The surface this nanobody covers on its target, a DUF370 domain-containing protein from Natranaerobius, is a largely hydrophobic patch of helix and strand, bordered by loops and charged side chains. Structures and changes in binding are all predicted here, and none has been measured.

Target: MFVHIGDNIVLPIKEIVGIFDISVLEDKATRDFLKISEEEGFVKNNKYDNRERSFVLTGQNIYFSPITSVTLKKRIEKIYNQQDGDLFEQEEEDEIDNT

Starting nanobody: QVQLQESGGGLVQAGGSLRLSCAASGRDFRIVIMGWFRQAPGKEREFVAAVLWLGGRTYNADSVKGRFTISRDNAKNTVSLQMNSLKPEDTAVYYCAALVILPGEDKLKAYWGQGTQVTVSS

Predicted structure:
Amino acid sequence: MFVHIGDNIVLPIKEIVGIFDISVLEDKATRDFLKISEEEGFVKNNKYDNRERSFVLTGQNIYFSPITSVTLKKRIEKIYNQQDGDLFEQEEEDEIDNT
Amino acid sequence: QVQLQESGGGLVQAGGSLRLSCAASGRDFRIVIMGWFRQAPGKEREFVAAVLWLGGRTYNADSVKGRFTISRDNAKNTVSLQMNSLKPEDTAVYYCAALVILPGEDKLKAYWGQGTQVTVSS
């Protein structure tokens, strides 16, 4: 199963370790770590244009995304529910039966 | 609330070797990336090597490829840097750093060690 994270980047959901809000860059130590590291190829899709809204961590790389962490988490949740059956969260019967 | 402790720095002749070690301690954290950075006098801090904790994939700066090897000990939250074939231009303060997940939604934070001096003489 795959999720779009913006900028035509698609990631296998199984490889996602975590999704974090861009506000983590408000901490200087974290900002410095990521900035110094970005030229080494394990930080992807950093365009240096302040469009970034989230980070997506995988076992291979870190990705910047223009999509918020809340929205990405909702997309993954929706895709996961579609995989479990033909009834997804947008259908009331699926959510009722599962809660 | 995470502390990093470096060890293993010192003075060594060109062509020699050193092994740096760094242990992360604290409560309720998960390491995502841990690695080594360095800063020579009058220069910007630069990347040396890192390991992605999940999967163990390693990255090395071009200037140290083939000479430095990063390794990890998951059980001890420890990363080590084996530095071989040292050159005078490797002289710097070496900093351990870790990017960790803290308890709570969307809490990702980096921690830096105090640094350990490596001096390579001709």
């Amino acid at each position: 199963m795959f999720v779009h994270i913006g900028d035509n980047i698609v990631l296998p959901i199984k490889e996602i370790v975590g999704i974090f809000d861009i506000s983590v860059l408000e901490d200087k130590a974290t900002r410095d770590f990521l900035k110094i590291s970005e030229e080494e190829g394990f930080v992807k899709n950093n365009k240096y244009d302040n469009r970034e809204r989230s980070f997506v961590l995988t076992g291979q790389n870190i990705y910047f995304s223009p999509i918020t962490s809340v929205t990405l988490k909702k997309r993954i949740e929706k895709i996961y529910n579609q995989q479990d059956g033909d009834l997804f969260e947008q259908e009331e019967e699926d959510e009722i039966d599962n809660t | 609330q995470v502390q990093l402790q470096e060890s293993g720095g010192g003075l060594v002749q060109a062509g020699g070797s050193l092994r740096l070690s760094c242990a992360a301690s604290g409560r309720d954290f998960r390491i995502v990336i841990m690695g080594w950075f360095r800063q020579a006098p009058g220069k910007e801090r630069e990347f040396v090597a890192a390991v992605l904790w999940l999967g163990g994939r390693t990255y090395n700066a071009d200037s140290v490829k083939g000479r430095f090897t990063i390794s990890r000990d998951n059980a001890k939250n420890t990363v080590s840097l084996q530095m071989n074939s040292l050159k005078p231009e490797d002289t710097a303060v070496y900093y351990c750093a870790a990017l960790v997940i803290l308890p709570g939604e969307d809490k990702l934070k980096a921690y830096w060690g105090q640094g350990t001096q490596v001096t390579v003489s001709s």

Numbering runs sequentially along each chain, not by an antibody scheme. Substitutions are always in the nanobody, and each mutant is built on the running best and compared with it.

The first mutant combines Y59I and E105W. Y59, in CDR2, rests against target F42 and hydrogen-bonds to the backbone of target Q60, while E105, in CDR3, has no steady contact. The calculation disfavors the pair. I59 meets target E40 instead, W105 only grazes the surface, and binder I33 loses target F42 and I62. Giving up tyrosine's ring and hydroxyl is a plausible cost.

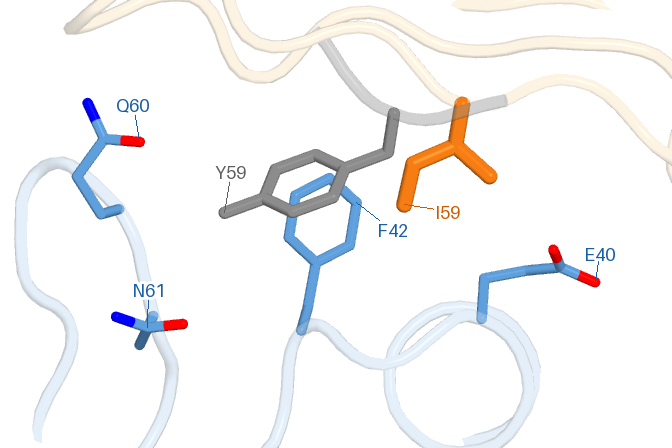
Y59I near target E40, F42, Q60 and N61, with the old side chain gray, the new one orange and target residues blue. Dashes in these pictures mark polar contacts in a single prediction; the text counts only contacts that most of the models share.

Y59F removes only that hydroxyl, and L99Y enlarges a CDR3 leucine lying against target F33. This mutant is strongly disfavored, and no reliable binding arrangement emerges. A lost hydrogen bond, a crowded position 99, or both could be responsible.

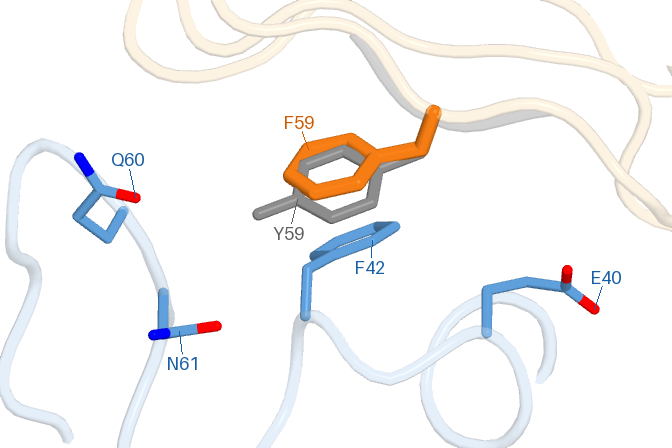
Y59F, laid onto the earlier design's pose, with target E40, F42, Q60 and N61.

K107R and L108S alter neighbors in CDR3, where K107 brushes target F20 and L108 nestles against target F20 and L57. The calculation disfavors them heavily and cannot place the nanobody with confidence. Trading a hydrophobic contact for a small polar serine seems the likelier problem.

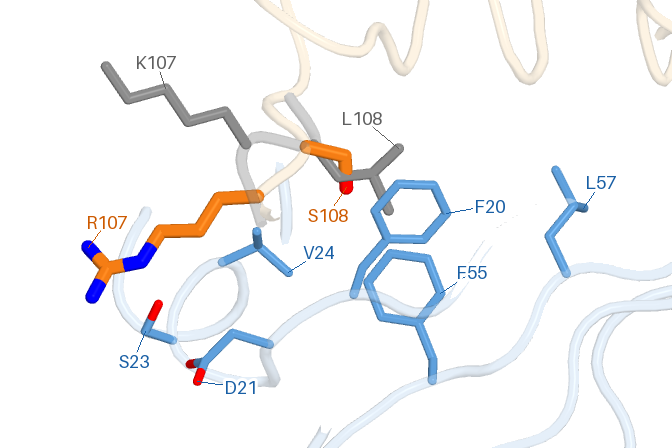
L108S and K107R with target F20, V24, F55 and L57.

R57S shortens a CDR2 arginine that skims target Q60, and E105T replaces the glutamate that lacks a steady partner. The pair is favored and becomes the running best. S57 lightly touches target G59 and Q60, and T105 makes no lasting contact, so the contacts do not explain the gain.

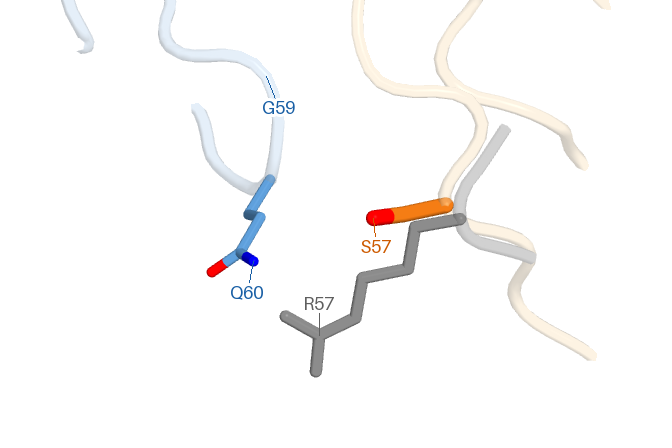
R57S beside target G59 and Q60.

Y59R revisits the tyrosine that engages target F42 and Q60, while K109Y replaces a CDR3 lysine salt-bridged to target D27. The result is strongly disfavored. R59 keeps target F42 and hydrogen-bonds to target N61 instead of Q60, but Y109 finds no partner. The new bond probably cannot repay the loss of both original polar links.

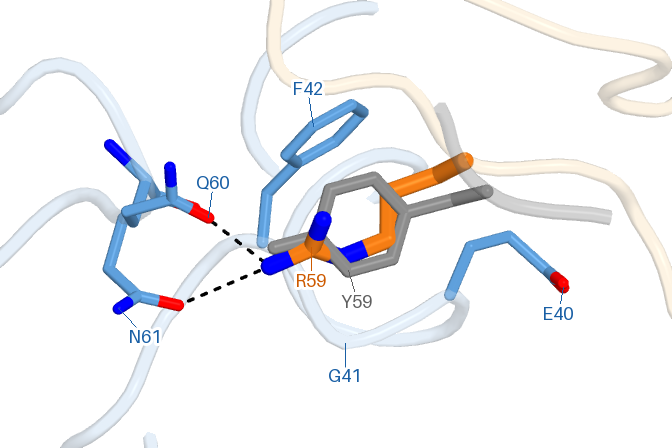
Y59R with target E40, F42, Q60 and N61.

I33S and A97H come next. I33, in CDR1, sits among target F33, F42 and I62, and A97, in CDR3, also touches target F33. The calculation goes sharply against this mutant, leaving no credible model of the complex. Serine may leave a hydrophobic gap, and histidine may not fit where a methyl group did.

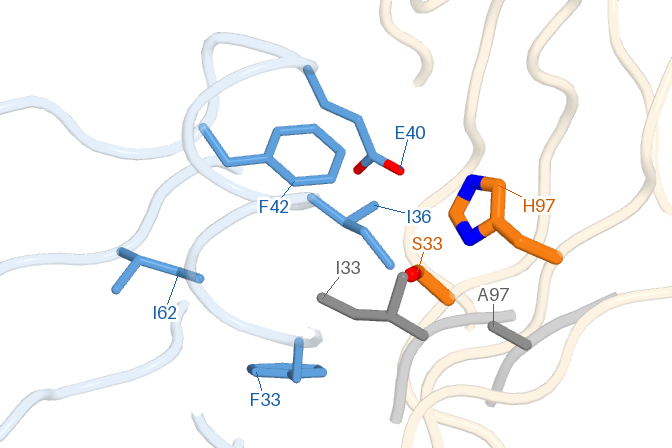
I33S and A97H with target F33, I36, F42 and I62.

L54F and A97F put rings in place of a CDR2 leucine touching target V17 and the alanine against target F33. They are disfavored by a wide margin, with no dependable placement. Both larger residues tried at 97 accompany this result, suggesting little room there, although neither is tested alone.

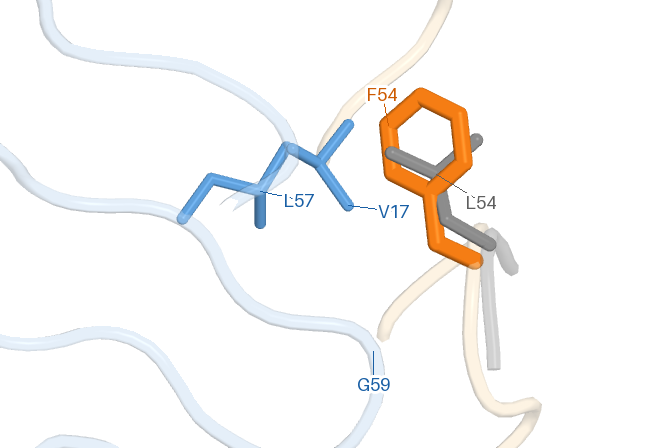
L54F near target V17, L57 and G59.

L52F enlarges a CDR2 leucine that contacts target F42 and Q60, and G104L adds a side chain at a CDR3 position with no steady contact. The calculation favors this mutant, making it the running best. F52 extends to target G59 and N61, while L104 stays unengaged and binder L54 loosens from target V17. The flat ring's wider coverage of the loop is the likely benefit.

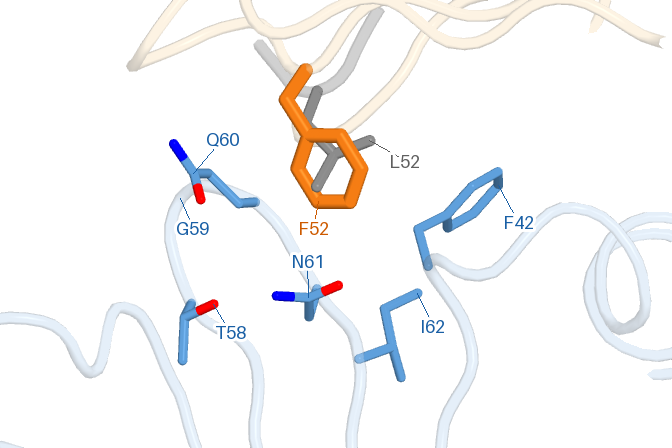
L52F with target F42, G59, Q60 and N61.

I101T and L108T place threonines at CDR3 positions that both touch target F20, with L108 also reaching target L57. The change is disfavored. Both still meet target F20, but T108 exchanges target L57 for V24 and F55. Smaller, more polar side chains presumably cover this hydrophobic patch less well.

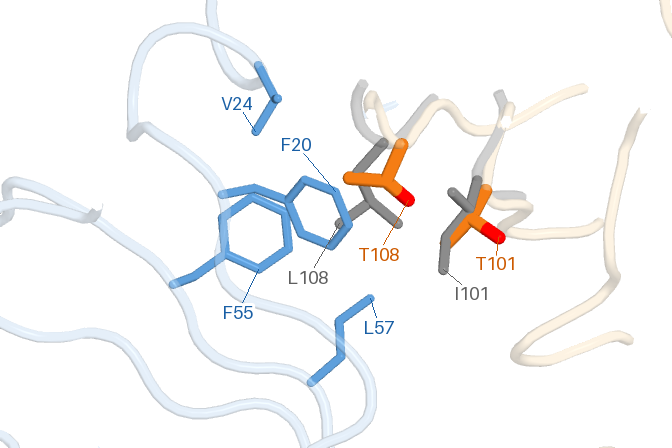
L108T and I101T with target F20, V24, F55 and L57.

S57Y replaces the serine skimming target G59 and Q60, and L99F the leucine against target F33. The calculation disfavors the combination. Y57 leans on target Q60 and F99 adds target T30, L34 and I62, yet binder I33 loses target F42. The added bulk may displace packing that was already good.

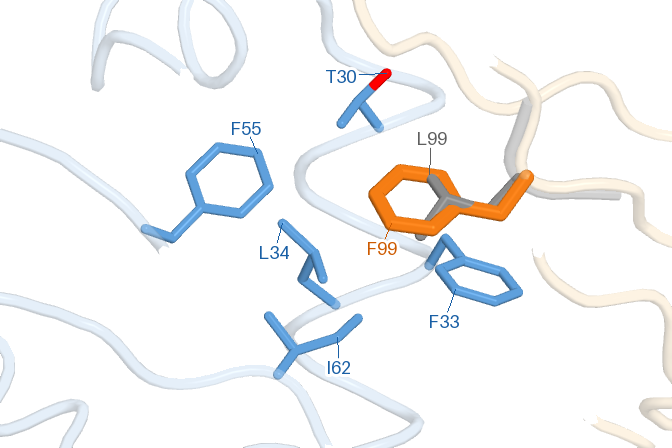
L99F with target T30, F33, L34 and I62.

F52Q exchanges the ring spanning target F42 and G59 to N61 for an amide, and K107Y replaces the lysine brushing target F20. This pair is disfavored. Q52 hydrogen-bonds to the backbone of target Q60 but gives up the ring's other contacts, and Y107 meets target V24. The bond appears a poor trade for broad packing.

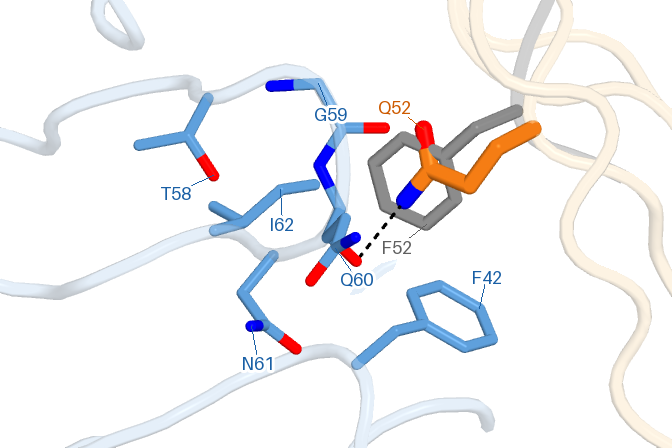
F52Q with target F42, G59, Q60 and N61.

I33T and L99N change two residues that share target F33, with I33 also touching target F42 and I62. The mutant is severely disfavored, and its position on the target is uncertain. Polar groups probably suit this cluster badly, since they must shed water with few bonding partners to compensate.

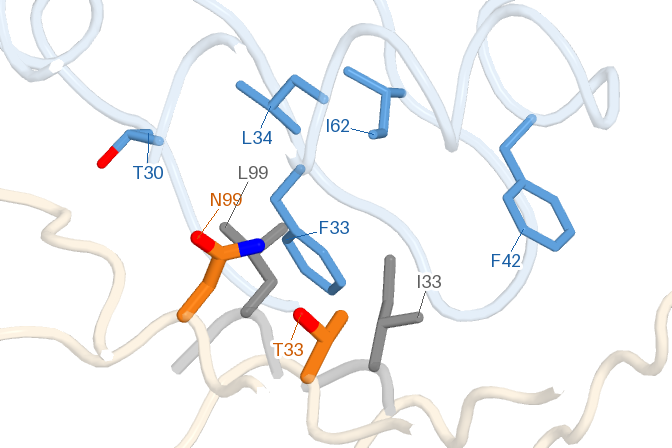
L99N and I33T with target F33, F42 and I62.

R30N alters a CDR1 arginine with no steady contact, and L54M the leucine now only grazing target V17. The calculation is indifferent, and the running best stands. Neither new residue engages the target, so little seems to be at stake.

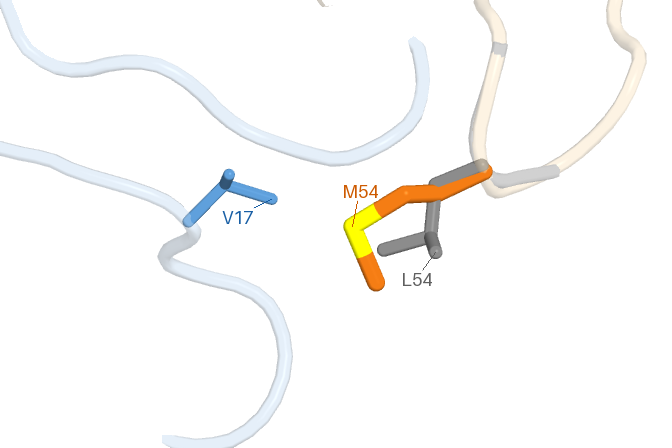
L54M near target V17.

G55T gives a side chain to a CDR2 glycine just touching target G59, and K107N shortens the lysine at the edge of target F20. Favored by the calculation, this becomes the running best. T55 sits against target G59 and hydrogen-bonds to its backbone, while N107 merely brushes target F20 and V24. The threonine's bond is the more evident explanation, though the effects are not separated.

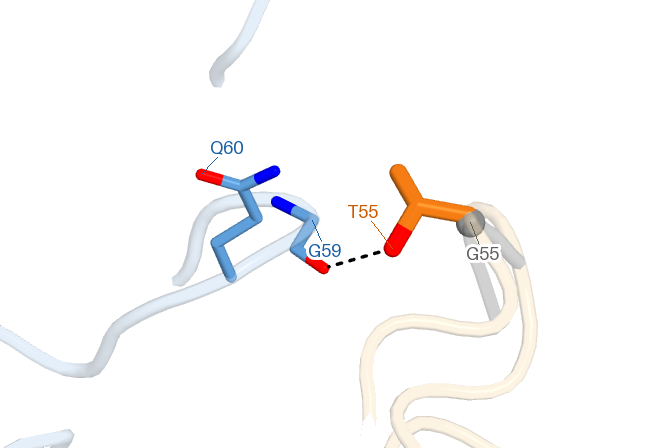
G55T beside target G59 and Q60.

N107G removes that lightly touching asparagine, and L108I reshapes the leucine against target F20 and L57. The calculation disfavors them. I108, like threonine earlier, keeps target F20 but trades target L57 for V24 and F55, and binder D106 loses its salt bridge to target K73. Branching near the backbone, or glycine's flexibility, may shift the loop.

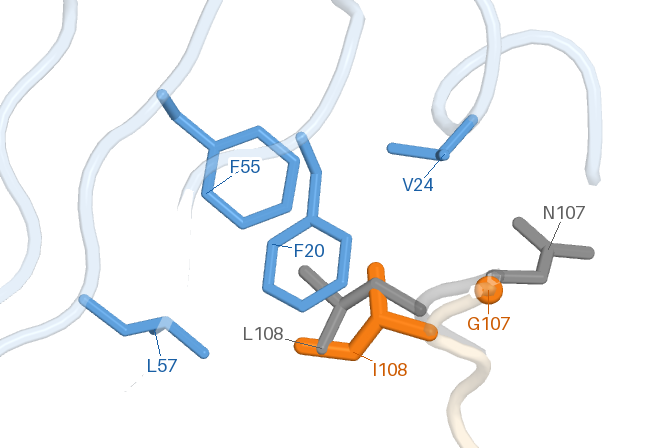
L108I and N107G with target F20, V24, F55 and L57.

F52Y adds a hydroxyl to the ring over target F42 and G59 to N61, and N107A trims the asparagine near target F20 and V24. The mutant is strongly disfavored. Y52 retains the ring's contacts and gains hydrogen bonds to the backbone of target F42 and I62, A107 grazes target F20, and binder F47 loses target S37. These contacts do not account for so large a drop.

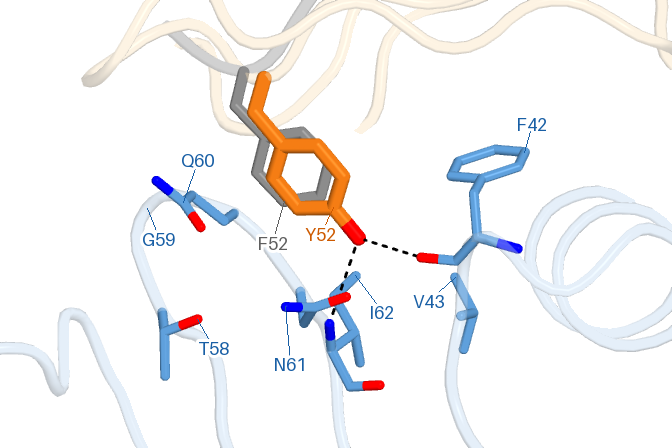
F52Y with target F42, Q60, N61 and I62.

F52D puts a charge in place of the same ring, alongside L108I at the leucine touching target F20 and L57. The calculation disfavors this heavily. D52 hardly reaches target G59 and Q60, binder T55 loses its hydrogen bond, and I108 again leaves target L57. The fall exceeds that of the earlier L108I mutant, which suggests aspartate adds a cost of its own.

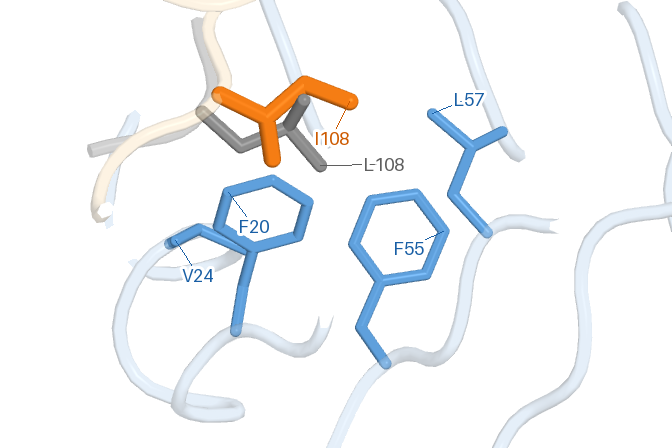
L108I with target F20, V24, F55 and L57.

The best design overall carries L52F, G55T, R57S, G104L, E105T and K107N. The calculation strongly favors it over the start and models its interface confidently, with S57 hydrogen-bonded to target Q60.

Final nanobody: QVQLQESGGGLVQAGGSLRLSCAASGRDFRIVIMGWFRQAPGKEREFVAAVFWLTGSTYNADSVKGRFTISRDNAKNTVSLQMNSLKPEDTAVYYCAALVILPLTDNLKAYWGQGTQVTVSS

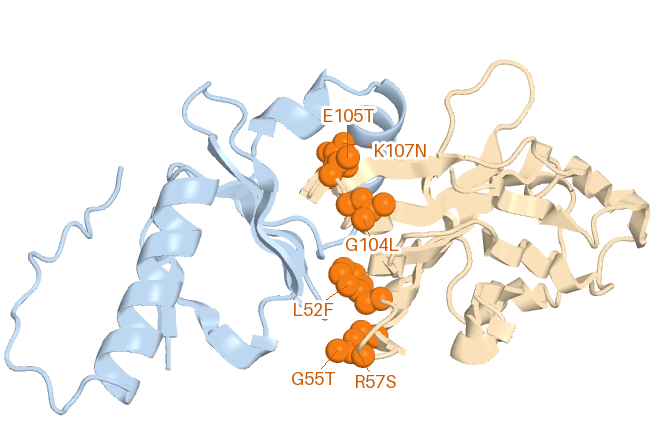
The final complex, with the target pale blue, the nanobody pale orange and side chains that differ from the start as orange spheres.

With the caution that every substitution came in a pair, the predictions favor a close hydrophobic fit around target F33, F42 and I62, supplied by binder I33, L99 and a small A97, with framework F37, F47 and W112 alongside. Over target F20 and L57, they favor I101 and L108. The target loop at G59 and Q60 is best served by phenylalanine at binder position 52 and by hydrogen bonds from T55, S57 and Y59. Binder D106 and K109 are worth keeping for their salt bridges to target K73 and D27.

The predictions argue against polar residues at binder positions 33, 52, 99 and 101, extra bulk at 97 or 99, and replacing Y59 or L108. Additional contacts alone do not ensure better predicted binding: the favored mutants change the rim of the interface and leave its hydrophobic center intact.